# Editing a minibinder against a MafI family immunity protein

The target is a MafI family immunity protein from Hymenobacter.

Target sequence: MRHRLKEWLGPDKSGVLVKQLLVEAERLGLPSRDTTIAQEYLDYAEWGLAFEHIVTQIFEYAISLTASFYEQVEVCAESMKMPPEAYSILLLLVKK

Starting binder: MSRRERRRLRRRVIRNAFDAVVLVERAEEPLRRLERRGDPRYPRARRVYDEASRRQRAVASRLGSGDYEELDRELDRIFDLFEILFDLLE

This is the structural model for those sequences.
């Protein structure tokens, strides 16, 4: 069953994952100015810059996070091979 | 369920939910090709794709709910739909 799906997934998922992370960040309350900036980075295939903007602006606005969202950040970062230091400050915003 | 088991289930659900997003995106071009060539499979492929896409969005919106067992089952249904779709797109 899942074997054929792996063929469709392929190795280059980062852009799709960061786009989805942006959708979730917007739902959490990231302002439209910043979702526009992140989307512009995505339009130019700058997945890393889009990710960094999302992370820094979530922290700047002190947006409250779920453990689920934080793990989504981790999975996106893993796909781009970013170290935890790039996003671990967000742990301060995760609800207990 | 133990805290460790719950964390493992959450991680599995999140990875599978992202995989579903990728599958929705990657099925778009093959589906458009089927439409352009007038393939008689297109109406069924479109219906399967639309249902999988709808369910994928519902899962994504519920990732914060904590209902990981239910979401895991829903993702299994989504992946079953993609297997049907993949067969239609070949």
């Amino acid at each position: 069953m899942r074997h054929r799906l792996k063929e469709w997934l392929g190795p280059d998922k980062s852009g799709v994952l960061v786009k989805q992370l942006l959708v979730e960040a917007e739902r959490l309350g990231l302002p439209s100015r910043d979702t526009t900036i992140a989307q512009e980075y995505l339009d130019y295939a700058e997945w890393g810059l889009a990710f960094e903007h999302i992370v820094t602006q979530i922290f700047e606005y002190a947006i409250s996070l779920t453990a689920s969202f934080y793990e989504q950040v981790e999975v996106c970062a893993e796909s781009m091979k970013m170290p935890p230091e790039a996003y671990s400050i967000l742990l301060l915003l995760v609800k207990k | 369920m133990s805290r460790r088991e719950r964390r493992r289930l959450r991680r599995r659900v999140i990875r599978n939910a992202f995989d579903a997003v990728v599958l929705v995106e990657r099925a778009e071009e093959p589906l458009r090709r089927l439409e352009r060539r007038g393939d008689p499979r297109y109406p069924r492929a479109r219906r399967v794709y639309d249902e999988a896409s709808r369910r994928q969005r519902a899962v994504a919106s519920r990732l914060g709910s904590g209902d990981y067992e239910e979401l895991d089952r829903e993702l299994d249904r989504i992946f079953d739909l993609f297997e049907i779709l993949f067969d239609l797109l070949e």

All structures and binding effects described here, however plausible, are computed rather than measured.

## 1. p.Asp19Gln

Would p.Asp19Gln make the binder better?

Prediction: Probably not; it looks far worse than the starting design. In binder helix 1, Asp19 rests against target Leu9 and forms a salt bridge with target Lys13. With neutral glutamine, no reliable complex emerges, so whether the lost charge is responsible remains unclear.

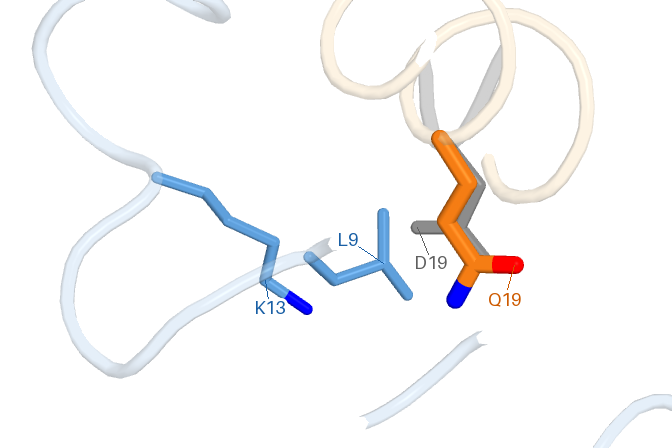
Binder edit p.Asp19Gln, with the old side chain gray, the new one orange, and target Leu9 and Lys13 blue. These views use one predicted model apiece and draw its polar contacts as dashes; the text counts only contacts that most of the models share.

## 2. p.Val22Ala/p.Ala27Glu

Is binding diminished in the p.Val22Ala/p.Ala27Glu variant?

Prediction: Yes, modelled binding is greatly diminished. In helix 1, Val22 nestles among target Leu9, Lys13 and Val16, while binder Ala27 makes no lasting contact. The variant has no convincing docked position. Alanine may underfill the site, though the glutamate could also be responsible.

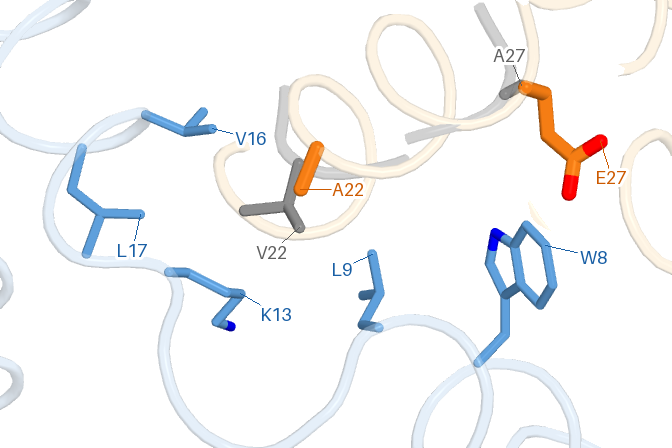
Edits p.Val22Ala/p.Ala27Glu with target Trp8, Leu9, Lys13, Val16 and Leu17.

## 3. p.Val21Arg

Does p.Val21Arg make the binder–target association less stable?

Prediction: Yes, it is expected to be less stable. Val21, on helix 1, lies against target Val16 and Gln20, which arginine only grazes. A compact, nonpolar side chain seems to suit this spot better than a long, charged one.

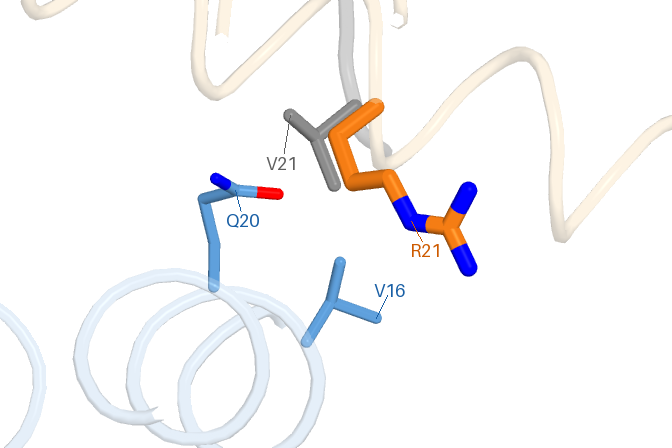
Edit p.Val21Arg with target Val16 and Gln20.

## 4. p.Leu63Gln

Would p.Leu63Gln improve the binder?

Prediction: Probably not; it looks unchanged and is not kept. Leu63, on helix 2, hydrogen-bonds through its backbone to target Ser68. Glutamine only brushes target Ser68 and Gln72, suggesting that little depends on the leucine.

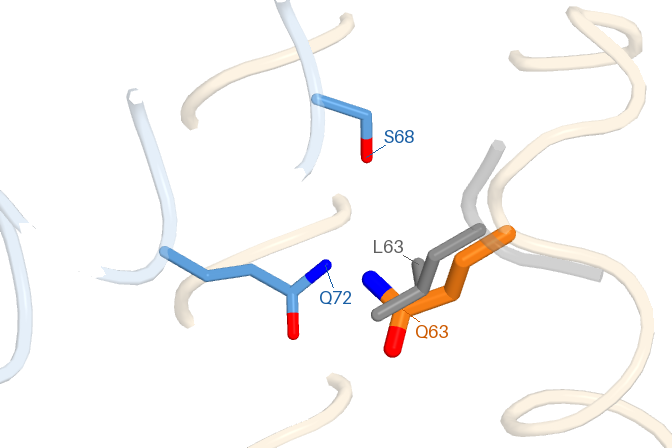
Edit p.Leu63Gln with target Ser68 and Gln72.

## 5. p.Phe18Lys

Is binding to the target diminished by p.Phe18Lys?

Prediction: Yes, predicted binding falls sharply. Phe18 reaches from helix 1 into a patch formed by target Leu17, Gln20, Gln72, Val75 and Cys76. Lysine leaves the binder without a dependable placement, plausibly because burying a charge in this partly hydrophobic patch is costly.

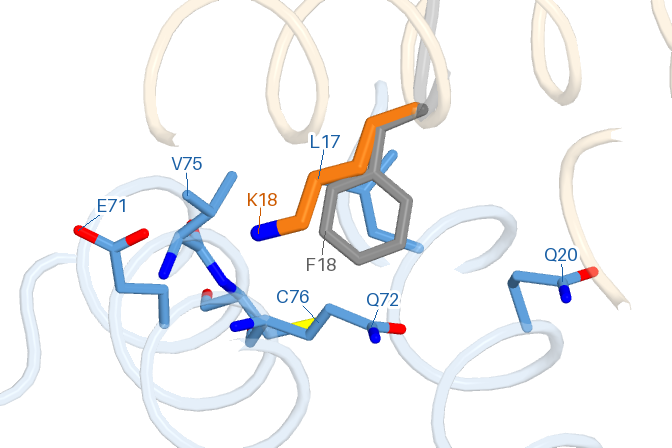
The p.Phe18Lys variant overlaid on the earlier pose, with target Leu17, Gln20, Gln72, Val75 and Cys76.

## 6. p.Leu63Glu/p.Phe86Leu

Does p.Leu63Glu/p.Phe86Leu destabilize the association?

Prediction: Yes, the modelled association is less stable. Binder Glu63 skims target Ser68 and Gln72 without the earlier backbone hydrogen bond. On helix 3, Leu86 keeps phenylalanine's contact with target Trp8 and adds target Arg4 and Leu5, while binder Ala27 also reaches Trp8. The extra contacts do not rescue the variant, and neither edit can be blamed alone.

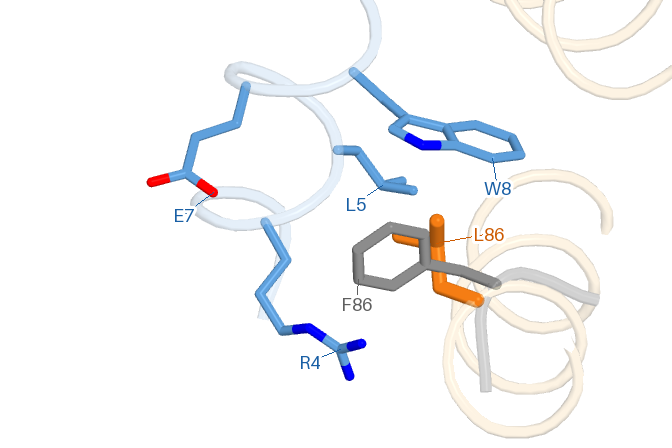
Edit p.Phe86Leu with target Arg4, Leu5, Glu7 and Trp8.

## 7. p.Arg26Leu/p.Phe79Leu

Would p.Arg26Leu/p.Phe79Leu make a better binder?

Prediction: Probably not; it looks much worse. Arg26, on helix 1, leans on target Trp8 and hydrogen-bonds to the target backbone at Leu9 and Asp12. Phe79, on helix 3, covers target Leu5. The variant yields no trustworthy complex. A leucine side chain cannot replace arginine's hydrogen bonds, which may matter, but the edits are not tested separately.

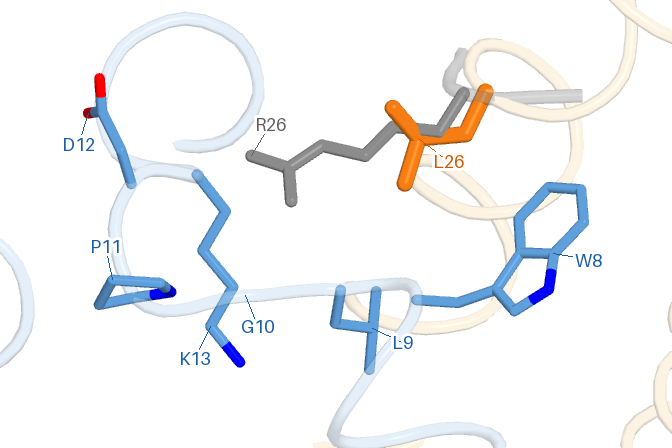
Edit p.Arg26Leu with target Trp8 through Lys13.

## 8. p.Val24Ala/p.Glu25Asp

Is binding diminished in the p.Val24Ala/p.Glu25Asp variant?

Prediction: No; predicted binding is enhanced, and this becomes the current lead. On helix 1, position 24 has no persistent target contact before or after. The shorter Asp25 trades glutamate's salt bridge with target Lys19 for packing against target Val16. Binder Leu63 gains target Gln72, while binder Phe18 loses target Gln20. These shifts neither clearly explain the gain nor single out an edit.

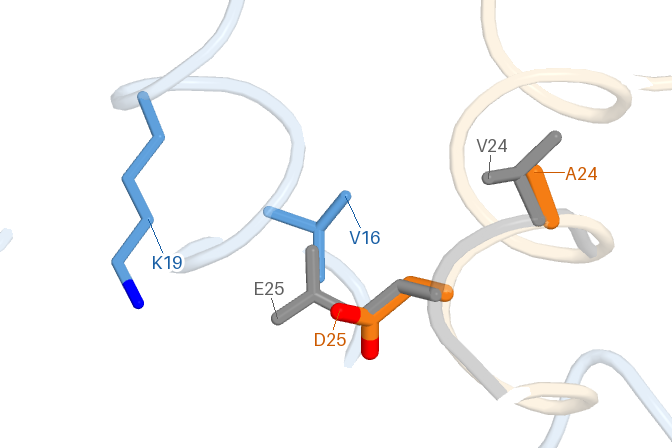
Edits p.Val24Ala/p.Glu25Asp with target Val16 and Lys19.

## 9. p.Val22Trp/p.Phe79Tyr

Does p.Val22Trp/p.Phe79Tyr make the association less stable?

Prediction: Yes, it is computed to be far less stable than with the current lead. Binder Trp22 keeps valine's partners and adds target Gly10, while binder Tyr79 retains target Arg2 and Leu5 but loses Met1. Binder Phe18 regains target Gln20, and binder Leu23 loses target Trp8. The bulky tryptophan may disturb nearby packing, although tyrosine could contribute.

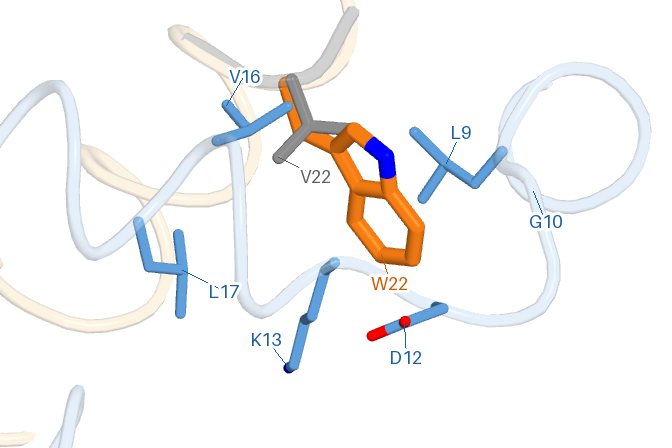
Edit p.Val22Trp with target Leu9, Gly10, Lys13 and Val16.

## 10. p.Ile14Val

Would p.Ile14Val make the binder better?

Prediction: Probably, yes, and the edit joins the current lead. Ile14, on helix 1, touches target Ser68, Glu71, Gln72 and Val75; valine, one carbon smaller, keeps Glu71 and Gln72. Binder Arg10 shifts its packing from target Glu71 to Ala67 and Ser68, and binder Arg11 settles against Glu71. The smaller side chain may let its neighbours fit more comfortably.

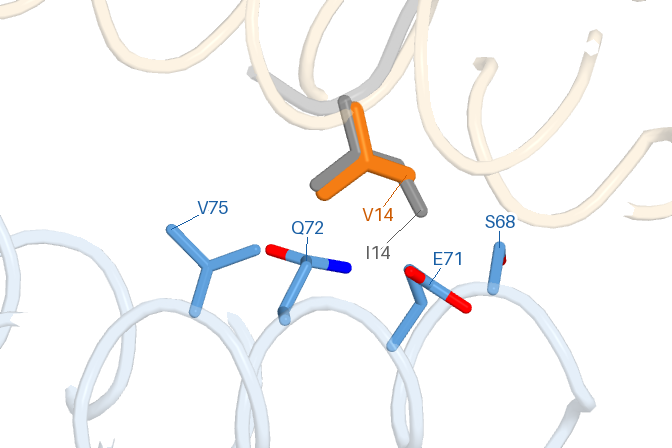
Edit p.Ile14Val with target Ser68, Glu71, Gln72 and Val75.

## 11. p.Glu90Tyr

Is binding diminished with p.Glu90Tyr?

Prediction: No, expected binding is about the same, and the edit is not adopted. The binder's last residue swaps a salt bridge with target Arg4 for contact with target Trp8. Binder Pro30, Phe79 and Phe86 lose target Trp8, Met1 and Leu5, respectively, so gains and losses may cancel.

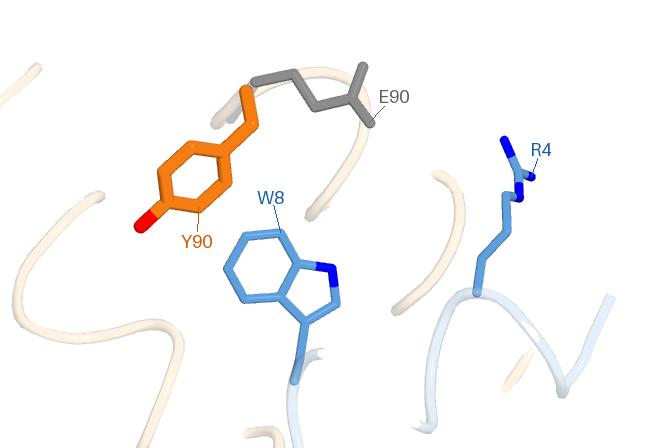
Edit p.Glu90Tyr with target Arg4 and Trp8.

## 12. p.Arg11Lys

Does p.Arg11Lys make the complex less stable?

Prediction: No, predicted stability is about the same, and arginine stays. On helix 1, lysine still lies against target Glu71 but lacks arginine's salt bridges to target Glu71 and Glu78. Those bridges apparently add little.

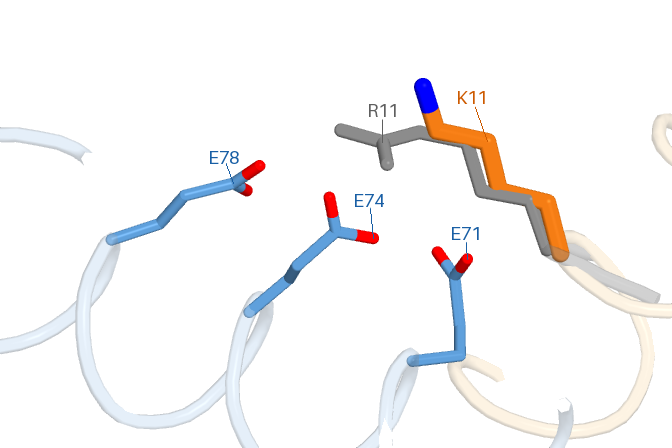
Edit p.Arg11Lys with target Glu71, Glu74 and Glu78.

## 13. p.Val14Leu/p.Glu83Asp

Would p.Val14Leu/p.Glu83Asp improve on the current lead?

Prediction: Probably not; it looks far worse. Binder Leu14 keeps target Glu71 but loses Gln72, and binder Arg10 and Arg11 lose their recently gained packing. On helix 3, Asp83 keeps target Leu5 and adds Met1. Despite new salt bridges elsewhere, leucine's shape may fit poorly, though the shortened acid could share the blame.

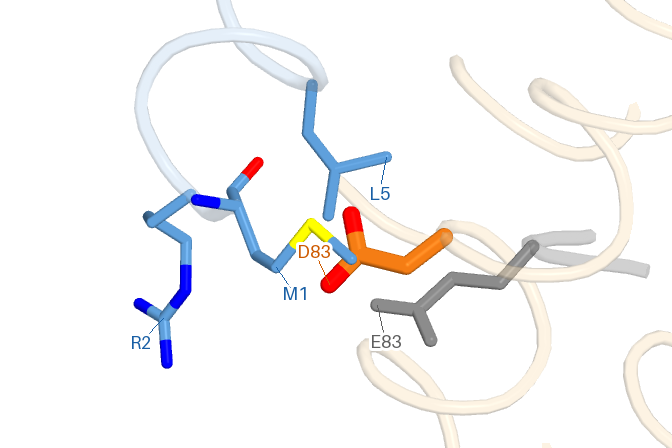
Edit p.Glu83Asp with target Met1, Arg2 and Leu5.

## 14. p.Phe18Leu

Is binding diminished in the p.Phe18Leu variant?

Prediction: No; modelled binding is enhanced, and the edit is carried forward. Binder Leu18 holds on to target Leu17, Gln72 and Val75 while releasing Gln20 and Cys76. Binder Asp76 gains a salt bridge to target Arg2, and binder Arg11 loses its bridge to target Glu78. Given the lysine result, this patch seems to favor a hydrophobic side chain without needing a ring.

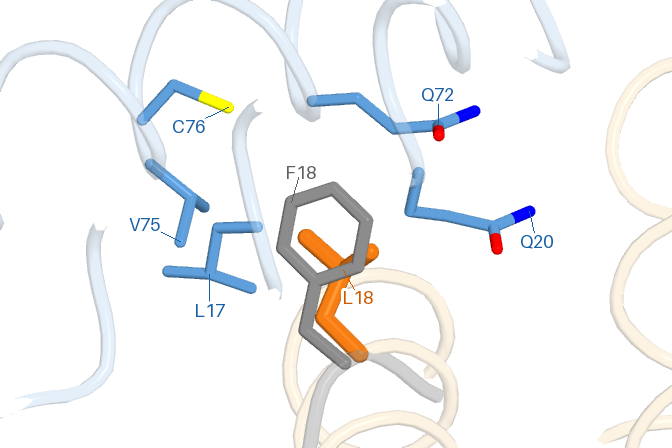
Edit p.Phe18Leu with target Leu17, Gln20, Gln72, Val75 and Cys76.

## 15. p.Val22Tyr/p.Ser61Asp

Does p.Val22Tyr/p.Ser61Asp make the association less stable?

Prediction: Yes, computed stability drops. Binder Tyr22 keeps valine's contacts and hydrogen-bonds to the backbone of target Gly10. On helix 2, Asp61 forms a salt bridge with target Arg27, which serine hardly reaches. However, binder Arg26 loses its hydrogen bonds to the target backbone at Trp8 and Leu9. Crowding at position 22 is again a plausible but unisolated cause.

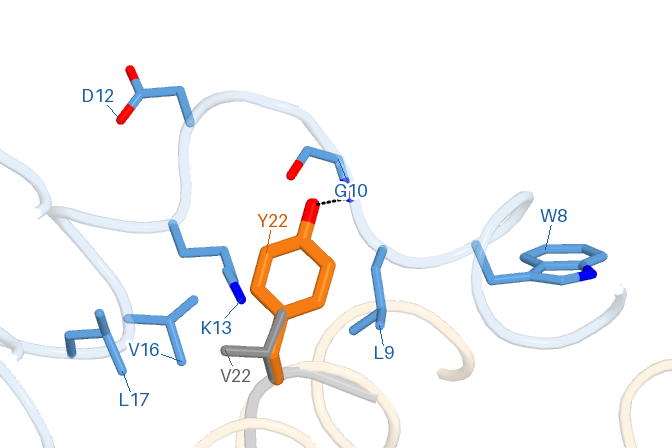
Edit p.Val22Tyr with target Trp8, Leu9, Gly10, Lys13 and Val16.

## 16. p.Asp19Val/p.Phe86Val

Would p.Asp19Val/p.Phe86Val make the binder better?

Prediction: Probably not; it looks unchanged, and the current lead stands. Binder Val19 loses the salt bridge to target Lys13 but touches target Met1 and Leu9. Binder Val86 keeps target Trp8 and gives up Leu5, which binder Phe82 picks up. The Lys13 bridge thus appears dispensable here, perhaps because nonpolar packing compensates.

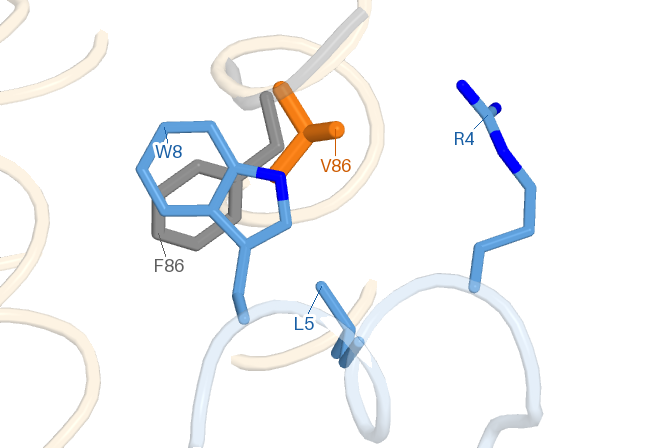
Edit p.Phe86Val with target Arg4, Leu5 and Trp8.

## What this target wants from a binder

The best design carries p.Ile14Val/p.Phe18Leu/p.Val24Ala/p.Glu25Asp and is predicted to be far better than the start.

Final binder: MSRRERRRLRRRVVRNALDAVVLADRAEEPLRRLERRGDPRYPRARRVYDEASRRQRAVASRLGSGDYEELDRELDRIFDLFEILFDLLE

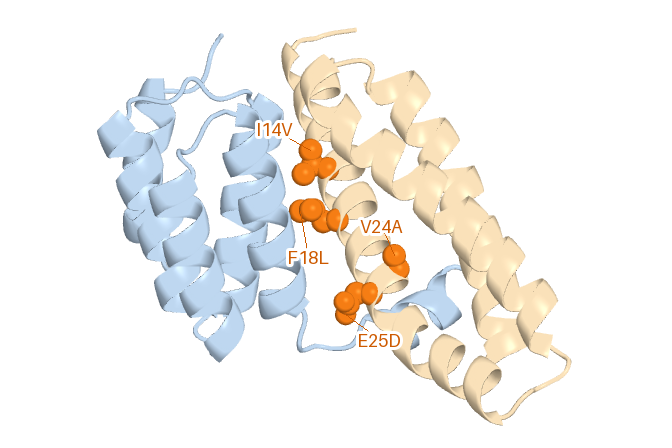
The final complex, with the target pale blue, the binder pale orange and the changed side chains as orange spheres.

The predictions favor modestly sized hydrophobic side chains along binder helix 1: Val14 against target Glu71 and Gln72, Leu18 against target Leu17 and Val75, Val21 against target Gln20, and Val22 among target Leu9, Lys13 and Val16. Binder Ala24 and Asp25 are favored as a pair. Binder Leu23, Phe79 and Phe86 supply nonpolar cover around target Leu5 and Trp8, and binder Arg26 donates hydrogen bonds to the target backbone that look worth preserving.

The predictions argue against long, positive side chains at binder positions 18 and 21, and against glutamine at 19. Shrinking or enlarging Val22 and replacing Arg26 also look risky, though that evidence comes from paired edits. Overall, a comfortable fit appears to matter more than extra contacts or any single salt bridge tested.